# Reading a nanobody interface with a Deinococcus DUF5753 protein

The target is a DUF5753 domain-containing protein from Deinococcus, possibly a single domain of it. The binder is a 117-residue nanobody, numbered sequentially along its chain rather than by an antibody convention. All structures and binding outcomes here are computed, not measured.

Target sequence: MGWRIFATAEIRDSHATLYLTPQQTVCLRAKAGEALLLDRAYATVEDAIMDAAVQPQLPQPLYDALLDAVERRSHAEAEELRWTPQWPDDS

Starting nanobody: EVQLVESGGGLVQPGGSLRLSCVGSGRIEDANFLGWYRQAPGQEPEFLARIGWDGDLKYADSVKGRFTISRDLAKSTVYLQMDYLKPEDTAVYYCNAVDIRSRENAWGQGTQVTVSS

Predicted complex (target, then binder):
Amino acid sequence: MGWRIFATAEIRDSHATLYLTPQQTVCLRAKAGEALLLDRAYATVEDAIMDAAVQPQLPQPLYDALLDAVERRSHAEAEELRWTPQWPDDS
Amino acid sequence: EVQLVESGGGLVQPGGSLRLSCVGSGRIEDANFLGWYRQAPGQEPEFLARIGWDGDLKYADSVKGRFTISRDLAKSTVYLQMDYLKPEDTAVYYCNAVDIRSRENAWGQGTQVTVSS
Repeated sequence: MGWRIFATAEIRDSHATLYLTPQQTVCLRAKAGEALLLDRAYATVEDAIMDAAVQPQLPQPLYDALLDAVERRSHAEAEELRWTPQWPDDS
Repeated sequence: EVQLVESGGGLVQPGGSLRLSCVGSGRIEDANFLGWYRQAPGQEPEFLARIGWDGDLKYADSVKGRFTISRDLAKSTVYLQMDYLKPEDTAVYYCNAVDIRSRENAWGQGTQVTVSS
């Protein structure tokens, strides 16, 4: 598994994870409890956020937390990146 | 609520140029994405150009080198300069603004561009 977490957010029973694949694509997965809200792939983080912004099924608090996490990660992007040895899905 | 109005479309000969304008009724300077799309009859909508959240520019390969996106925030206006126009550029052109914090997603009504001899 060559996935790396870029940003993750959790609000109440919902979570969203934005991660990078070994092919340098971006995936966004969001769940509310057991319900899958979004599971899509994108070319860039900007594309993922633009799509997430217009998806009405993403609750505003979860979306806000995800956007905050992405902004924090962008400021830290100069740090060394490592492969995540396992997927930190909380399923 | 942001409303966008495109203008500047029309009939032009191959090899010609047009400049499209998109005037916003609201604070387009607050939008994180400003972009242009087009749709020809019977085709899926096509992304053309975007000014992203860091001010970076992105162009579709089909228009790179021929189209230039820009903005004038004092006039609440986004432009698309289109040079070396070809018949396959014939389409309705739409501008788009997205505010990623409020999630407002605004689209204009479209302006027709026809490239024909």

The site is mostly helical. The target's hydrophobic I49, M50, A53, V54, Y63 and L67 are accompanied by acidic residues, E46 and D47 on one helical stretch and D68 and E71 on another. A loop containing Q55 and L58 runs between them. The nanobody's CDR1 and CDR2 loops face the region around E46, while CDR3 covers the rest.

Each mutant is compared with the parent sequence, the best design up to that point. Mutations are always in the nanobody.

## 1. Positions 33 and 98

F to Y at position 33, with V to L at position 98, is predicted to boost binding. In CDR1, Y33 keeps phenylalanine's contacts with target E46 and M50, and its hydroxyl allows a hydrogen bond to E46. In CDR3, the longer L98 rests against target M50 and A53, which valine only grazed. Binder W53 loses a hydrogen bond to E46, but binder R50 now reaches M50. Either mutation could explain the gain, and both enter the parent sequence.

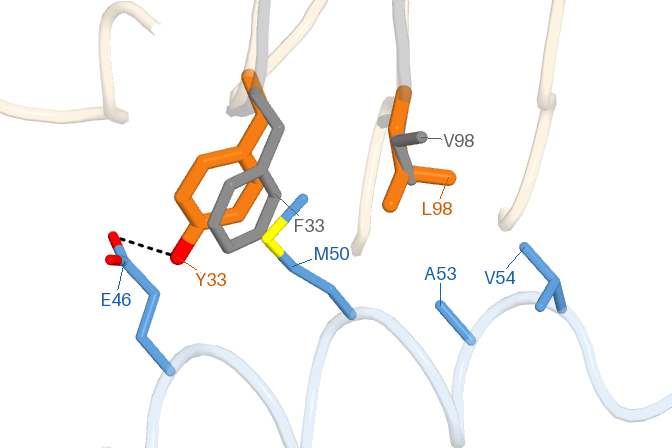
F to Y at position 33 and V to L at position 98 near target E46, M50 and A53, with old side chains gray, new ones orange and target residues blue. Throughout, dashed lines are the polar contacts of just the one model drawn; the text goes by what most predictions agree on, which may be fewer bonds.

## 2. Positions 100 and 103

I to V at position 100 and R to K at position 103 are predicted to diminish binding sharply, leaving no reliable pose. In the parent, CDR3's I100 lies against target I49 and L67. R103 hydrogen-bonds to Q60 and the backbone of target A52, A53, Q55 and L58, and leans on A53 and Y63. Lysine keeps the charge but lacks arginine's broad array of donors, while valine offers less hydrophobic surface. Both losses may matter.

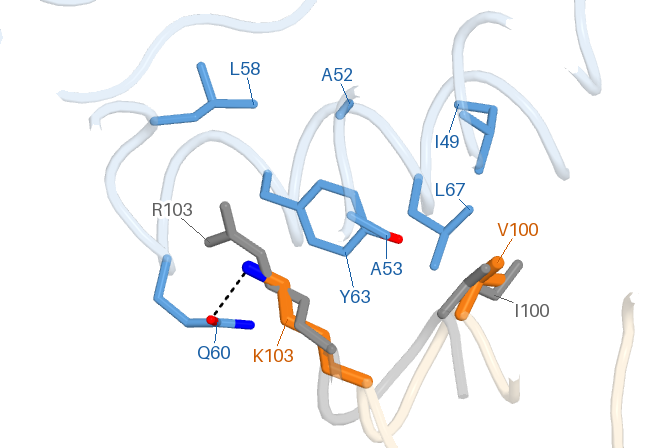
I to V at position 100 and R to K at position 103 near target I49, A53, L58, Q60 and L67.

## 3. Positions 99 and 100

This mutant, D to N at position 99 with I to L at position 100, is predicted to be helpful. L100 keeps isoleucine's contacts with target I49 and L67 and its backbone hydrogen bond to Y63. Neither residue at 99 engages the target consistently, so the contacts do not explain the gain. Leucine may fit better, or losing a negative charge may suit this acidic site. Both mutations are carried forward.

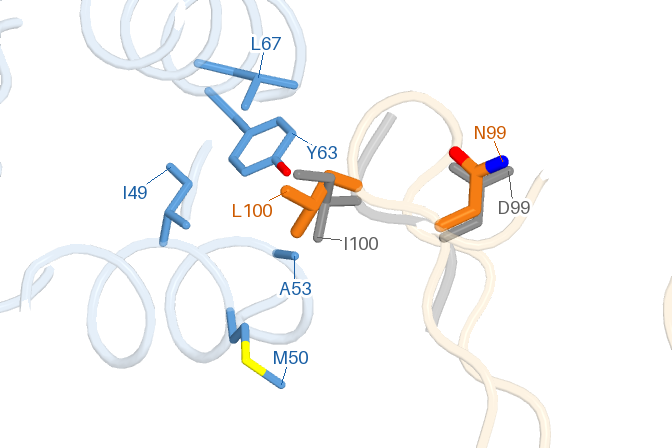
D to N at position 99 and I to L at position 100 near target I49, Y63 and L67.

## 4. Positions 58 and 98

K to H at position 58, paired with L to E at position 98, is predicted to be very harmful. No dependable pose emerges. CDR2's K58 formed a salt bridge with target D47, which a shorter, mostly neutral histidine is unlikely to replace. Glutamate at 98 would put a charge against the target's nonpolar M50 and A53.

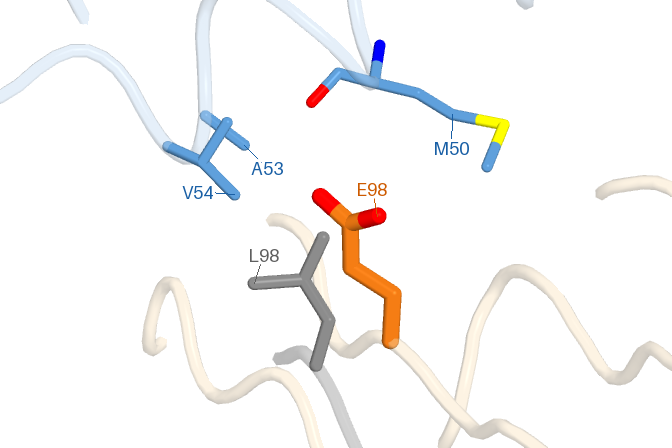
L to E at position 98 near target M50, A53 and V54.

## 5. Positions 50 and 101

A steep drop in binding is predicted for R to G at position 50 with R to I at position 101. The complex cannot be modelled with confidence. Binder R50 formed salt bridges with target E46 and D47, and R101 with D68 and E71. Neither replacement is charged, so both acidic patches probably lose a partner.

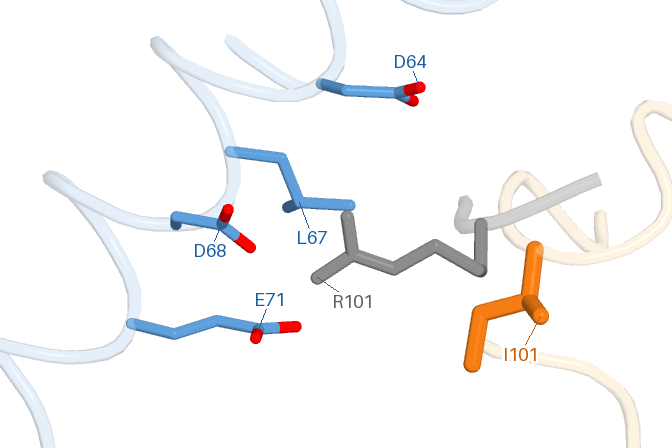
R to I at position 101, laid onto the parent's pose, near target L67, D68 and E71.

## 6. Positions 33 and 105

Y to Q at position 33 and N to S at position 105 are predicted to diminish binding greatly. Q33 still hydrogen-bonds to target E46 and touches M50, but loses the ring's packing against E46. The shorter S105 lets go of target V54, and binder L100 trades L67 for M50. Although binder W53 gains a backbone hydrogen bond to E46, polar contacts seem unable to make up for the lost packing.

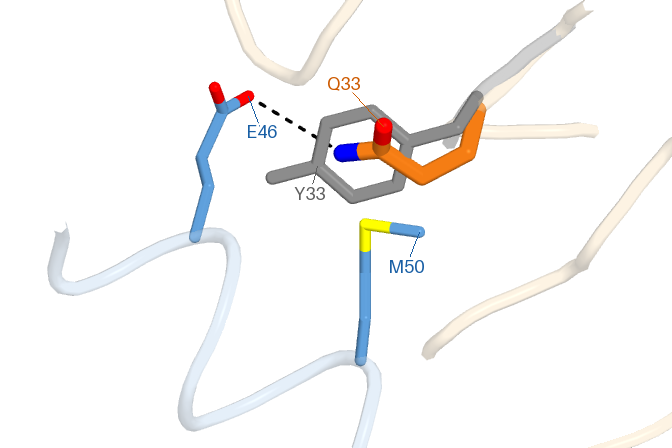
Y to Q at position 33 near target E46 and M50, with the parent laid onto the new pose.

## 7. Positions 98 and 101

L to Y at position 98, alongside R to Y at position 101, is predicted to be severely harmful, with no convincing pose. Tyrosine may be too bulky for leucine's place against target M50 and A53. At 101 it might still touch target L67, but cannot form arginine's salt bridges with D68 and E71.

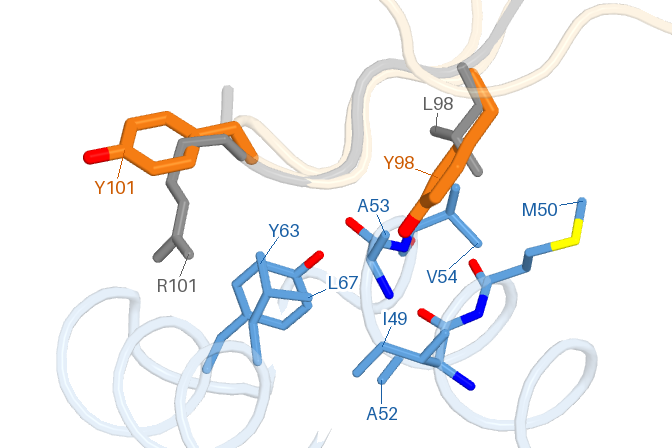
L to Y at position 98 and R to Y at position 101, laid onto the parent's pose, near target M50, A53 and L67.

## 8. Positions 99 and 100

Together, N to D at position 99 and L to E at position 100 are predicted to diminish binding drastically. The binder finds no trustworthy placement. D99 was compatible with a bound pose in earlier designs, so suspicion falls mainly on E100, which would press a carboxylate against the target's hydrophobic I49 and L67.

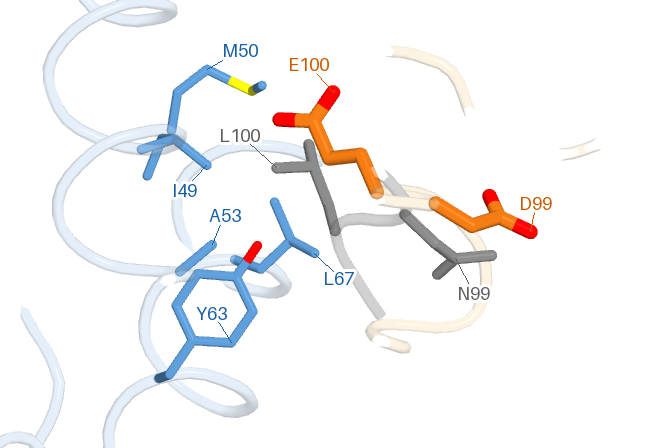
N to D at position 99 and L to E at position 100 near target I49, Y63 and L67.

## 9. Positions 53 and 56

W to S at position 53 and D to R at position 56 are predicted to boost binding. In CDR2, D56 sat close to target E46, like charge beside like charge, and R56 forms a salt bridge there instead. Binder W53 touched the target in the starting design but has no lasting contact in this parent, nor does serine. The charge reversal is the likelier cause, though it is not tested alone. Both mutations join the parent sequence.

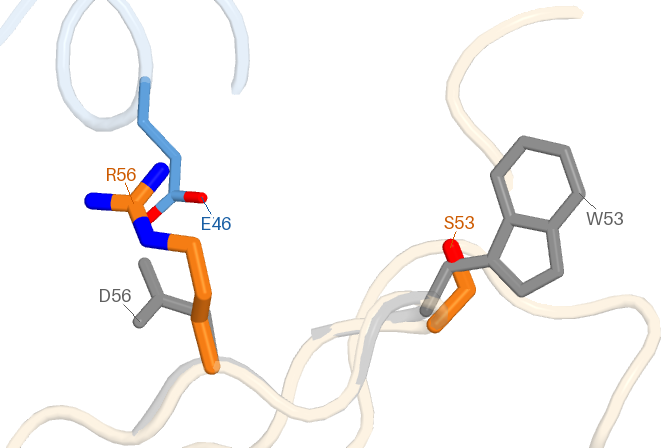
W to S at position 53 and D to R at position 56 near target E46, with the parent laid onto the new pose.

## 10. Positions 58 and 102

K to R at position 58, with S to R at position 102, is predicted to be harmless but no improvement. R58 preserves the salt bridge with target D47, position 102 remains without a stable partner, and binder R56 loses its bridge to E46. Extra positive charge seems to bring no automatic benefit. The parent sequence stays.

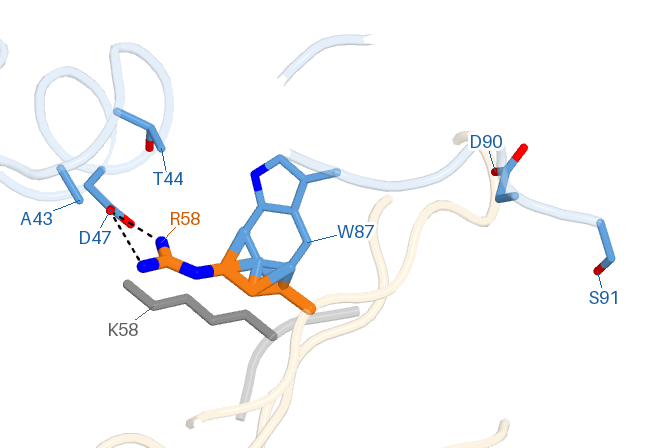
K to R at position 58 near target T44, D47 and D90.

## 11. Positions 52 and 58

Predicted binding is essentially unchanged by G to S at position 52 with K to R at position 58. Binder S52 merely brushes target E46, and R58 again pairs with D47. Either long, basic side chain appears to serve at 58. Neither mutation is retained.

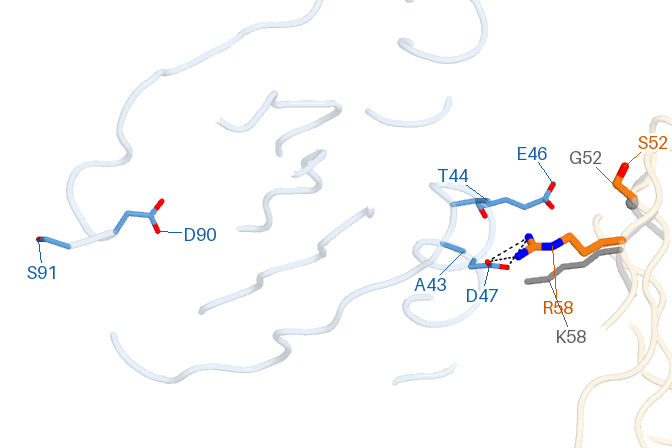
G to S at position 52 and K to R at position 58 near target E46 and D47.

## 12. Positions 33 and 56

Y to G at position 33, combined with R to Y at position 56, is predicted to be highly harmful. Glycine gives up the hydrogen bond and packing with target E46 and scarcely reaches M50. Y56 replaces a salt bridge with glancing contacts to target E46, W83, T84 and P85. Binder L100 also slips off L67, suggesting that the disturbance spreads to CDR3.

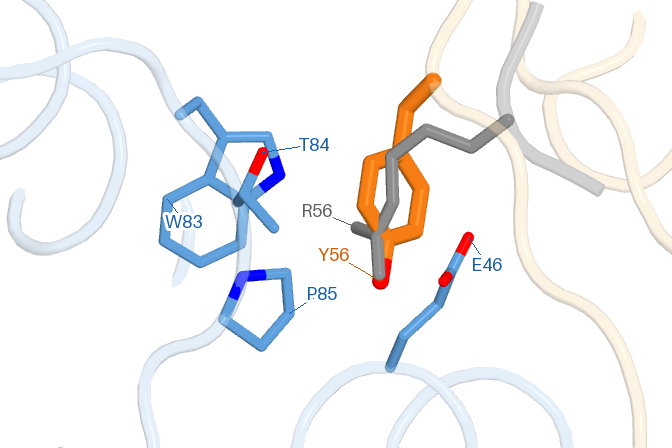
R to Y at position 56 near target E46, W83, T84 and P85.

## 13. Positions 59 and 103

Y to H at position 59 and R to S at position 103 are predicted to diminish binding heavily, and no credible pose remains. Binder Y59 had no persistent target contact. The likelier cause is S103, far too short to span the target backbone from A52 to L58 as arginine did.

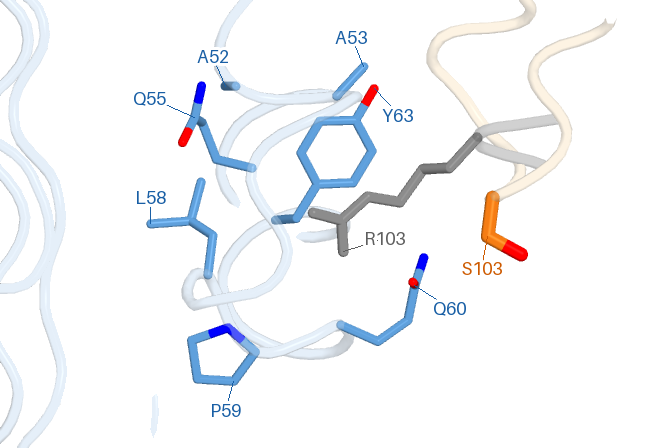
R to S at position 103, laid onto the parent's pose, near target A52, A53, Q55, L58 and Q60.

## 14. Positions 56 and 100

R to S at position 56, with L to V at position 100, is predicted to be harmful. S56 loses the salt bridge to target E46. V100 keeps target I49 and the backbone hydrogen bond to Y63, but falls short of M50 and L67, both touched by the parent's leucine. That a pose survives with valine suggests that lysine at 103 was the larger problem in mutant 2.

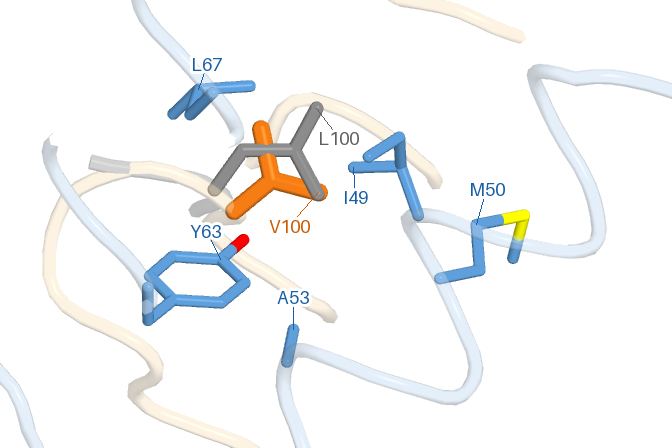
L to V at position 100 near target I49, M50, Y63 and L67.

## 15. Positions 58 and 103

A large loss of binding is predicted for K to L at position 58 with R to S at position 103. The model cannot place the binder reliably. Leucine cannot form a salt bridge with target D47, but serine at 103 accompanied the same result in mutant 13, so leucine's own cost is unclear.

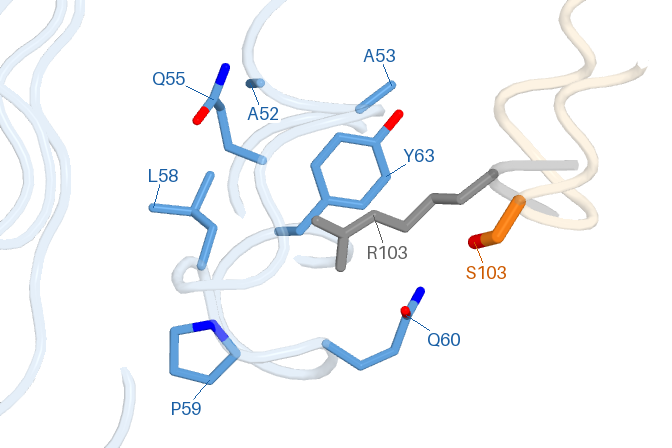
R to S at position 103, laid onto the parent's pose, near target A52, Q55, L58 and Y63.

## 16. Positions 101 and 103

R to N at position 101 and R to L at position 103 are predicted to be very harmful, leaving the pose uncertain. Asparagine lacks the charge to pair with target D68 and E71. Leucine might pack against target A53 and Y63, but its side chain donates no hydrogen bonds to the nearby backbone.

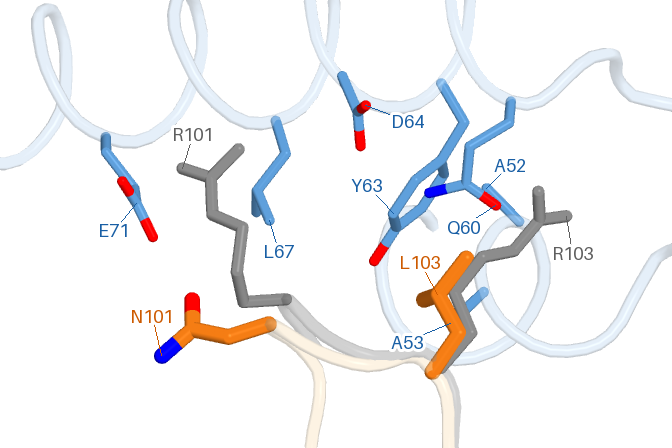
R to N at position 101 and R to L at position 103, laid onto the parent's pose, near target A53, Y63, L67 and E71.

## 17. Positions 33 and 105

Y to V at position 33, together with N to Y at position 105, is predicted to diminish binding markedly. V33 keeps target M50 but loses E46, as does binder R56. Despite its size, Y105 only skims target V54, against which asparagine sat closely. Added bulk apparently does not guarantee packing.

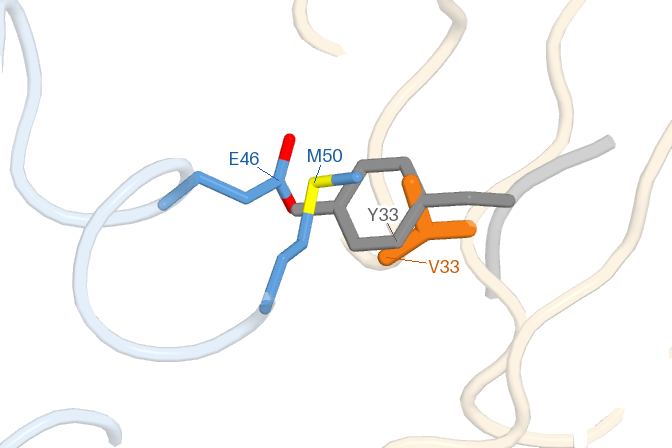
Y to V at position 33 near target E46 and M50.

## 18. Positions 59 and 98

Y to M at position 59 and L to G at position 98 are predicted to be strongly harmful. Neither residue at 59 holds a target contact, while G98 abandons target M50 and A53. The pose shifts, and binder Y33 and R56 both lose E46. L98 may therefore help position the other loops, though an indirect effect from 59 is possible.

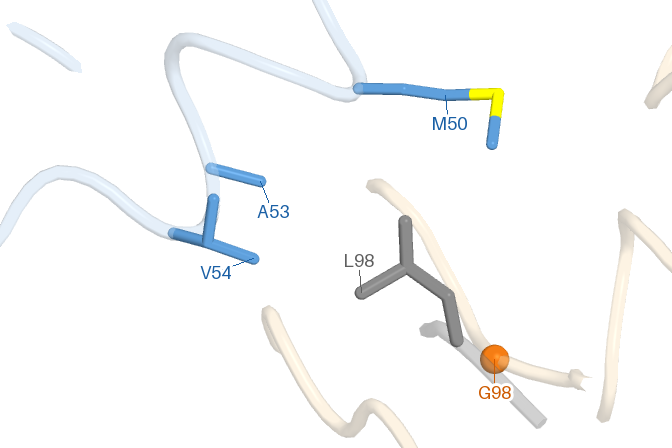
L to G at position 98 near target M50, A53 and V54.

## What this target wants from a binder

Mutant 9 is the best overall, carrying Y33, S53, R56, L98, N99 and L100. It is predicted to bind far better than the starting nanobody, with moderate confidence in the modelled interface.

Final nanobody: EVQLVESGGGLVQPGGSLRLSCVGSGRIEDANYLGWYRQAPGQEPEFLARIGSDGRLKYADSVKGRFTISRDLAKSTVYLQMDYLKPEDTAVYYCNALNLRSRENAWGQGTQVTVSS

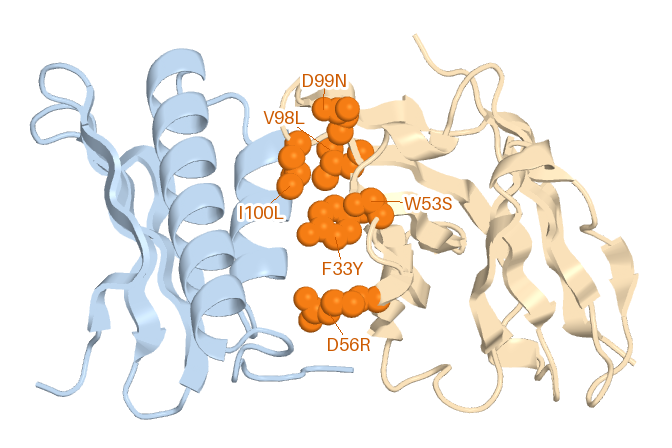
The final complex, with the target pale blue, the binder pale orange and side chains that differ from the start as orange spheres.

The predictions favor a hydrophobic center flanked by well-placed positive charges, although paired mutations leave individual contributions uncertain. In the center, they favor leucine at binder positions 98 and 100, covering target I49, M50, A53 and L67. Tyrosine at 33 offers both packing and a hydrogen bond to target E46, and asparagine at 105 rests against V54.

On the flanks, they favor arginine at 50 and 56 and lysine or arginine at 58, facing target E46 and D47. Arginine at 101 serves target D68 and E71. Arginine at 103 appears suited to the target backbone around A52 to L58, and every mutant replacing it, even with lysine, loses a reliable pose.

The predictions argue against acidic residues in the center or beside target E46, smaller side chains at 33, 98 and 100, extra bulk at 98 or 105, and removing the basic residues that meet the target's acidic patches.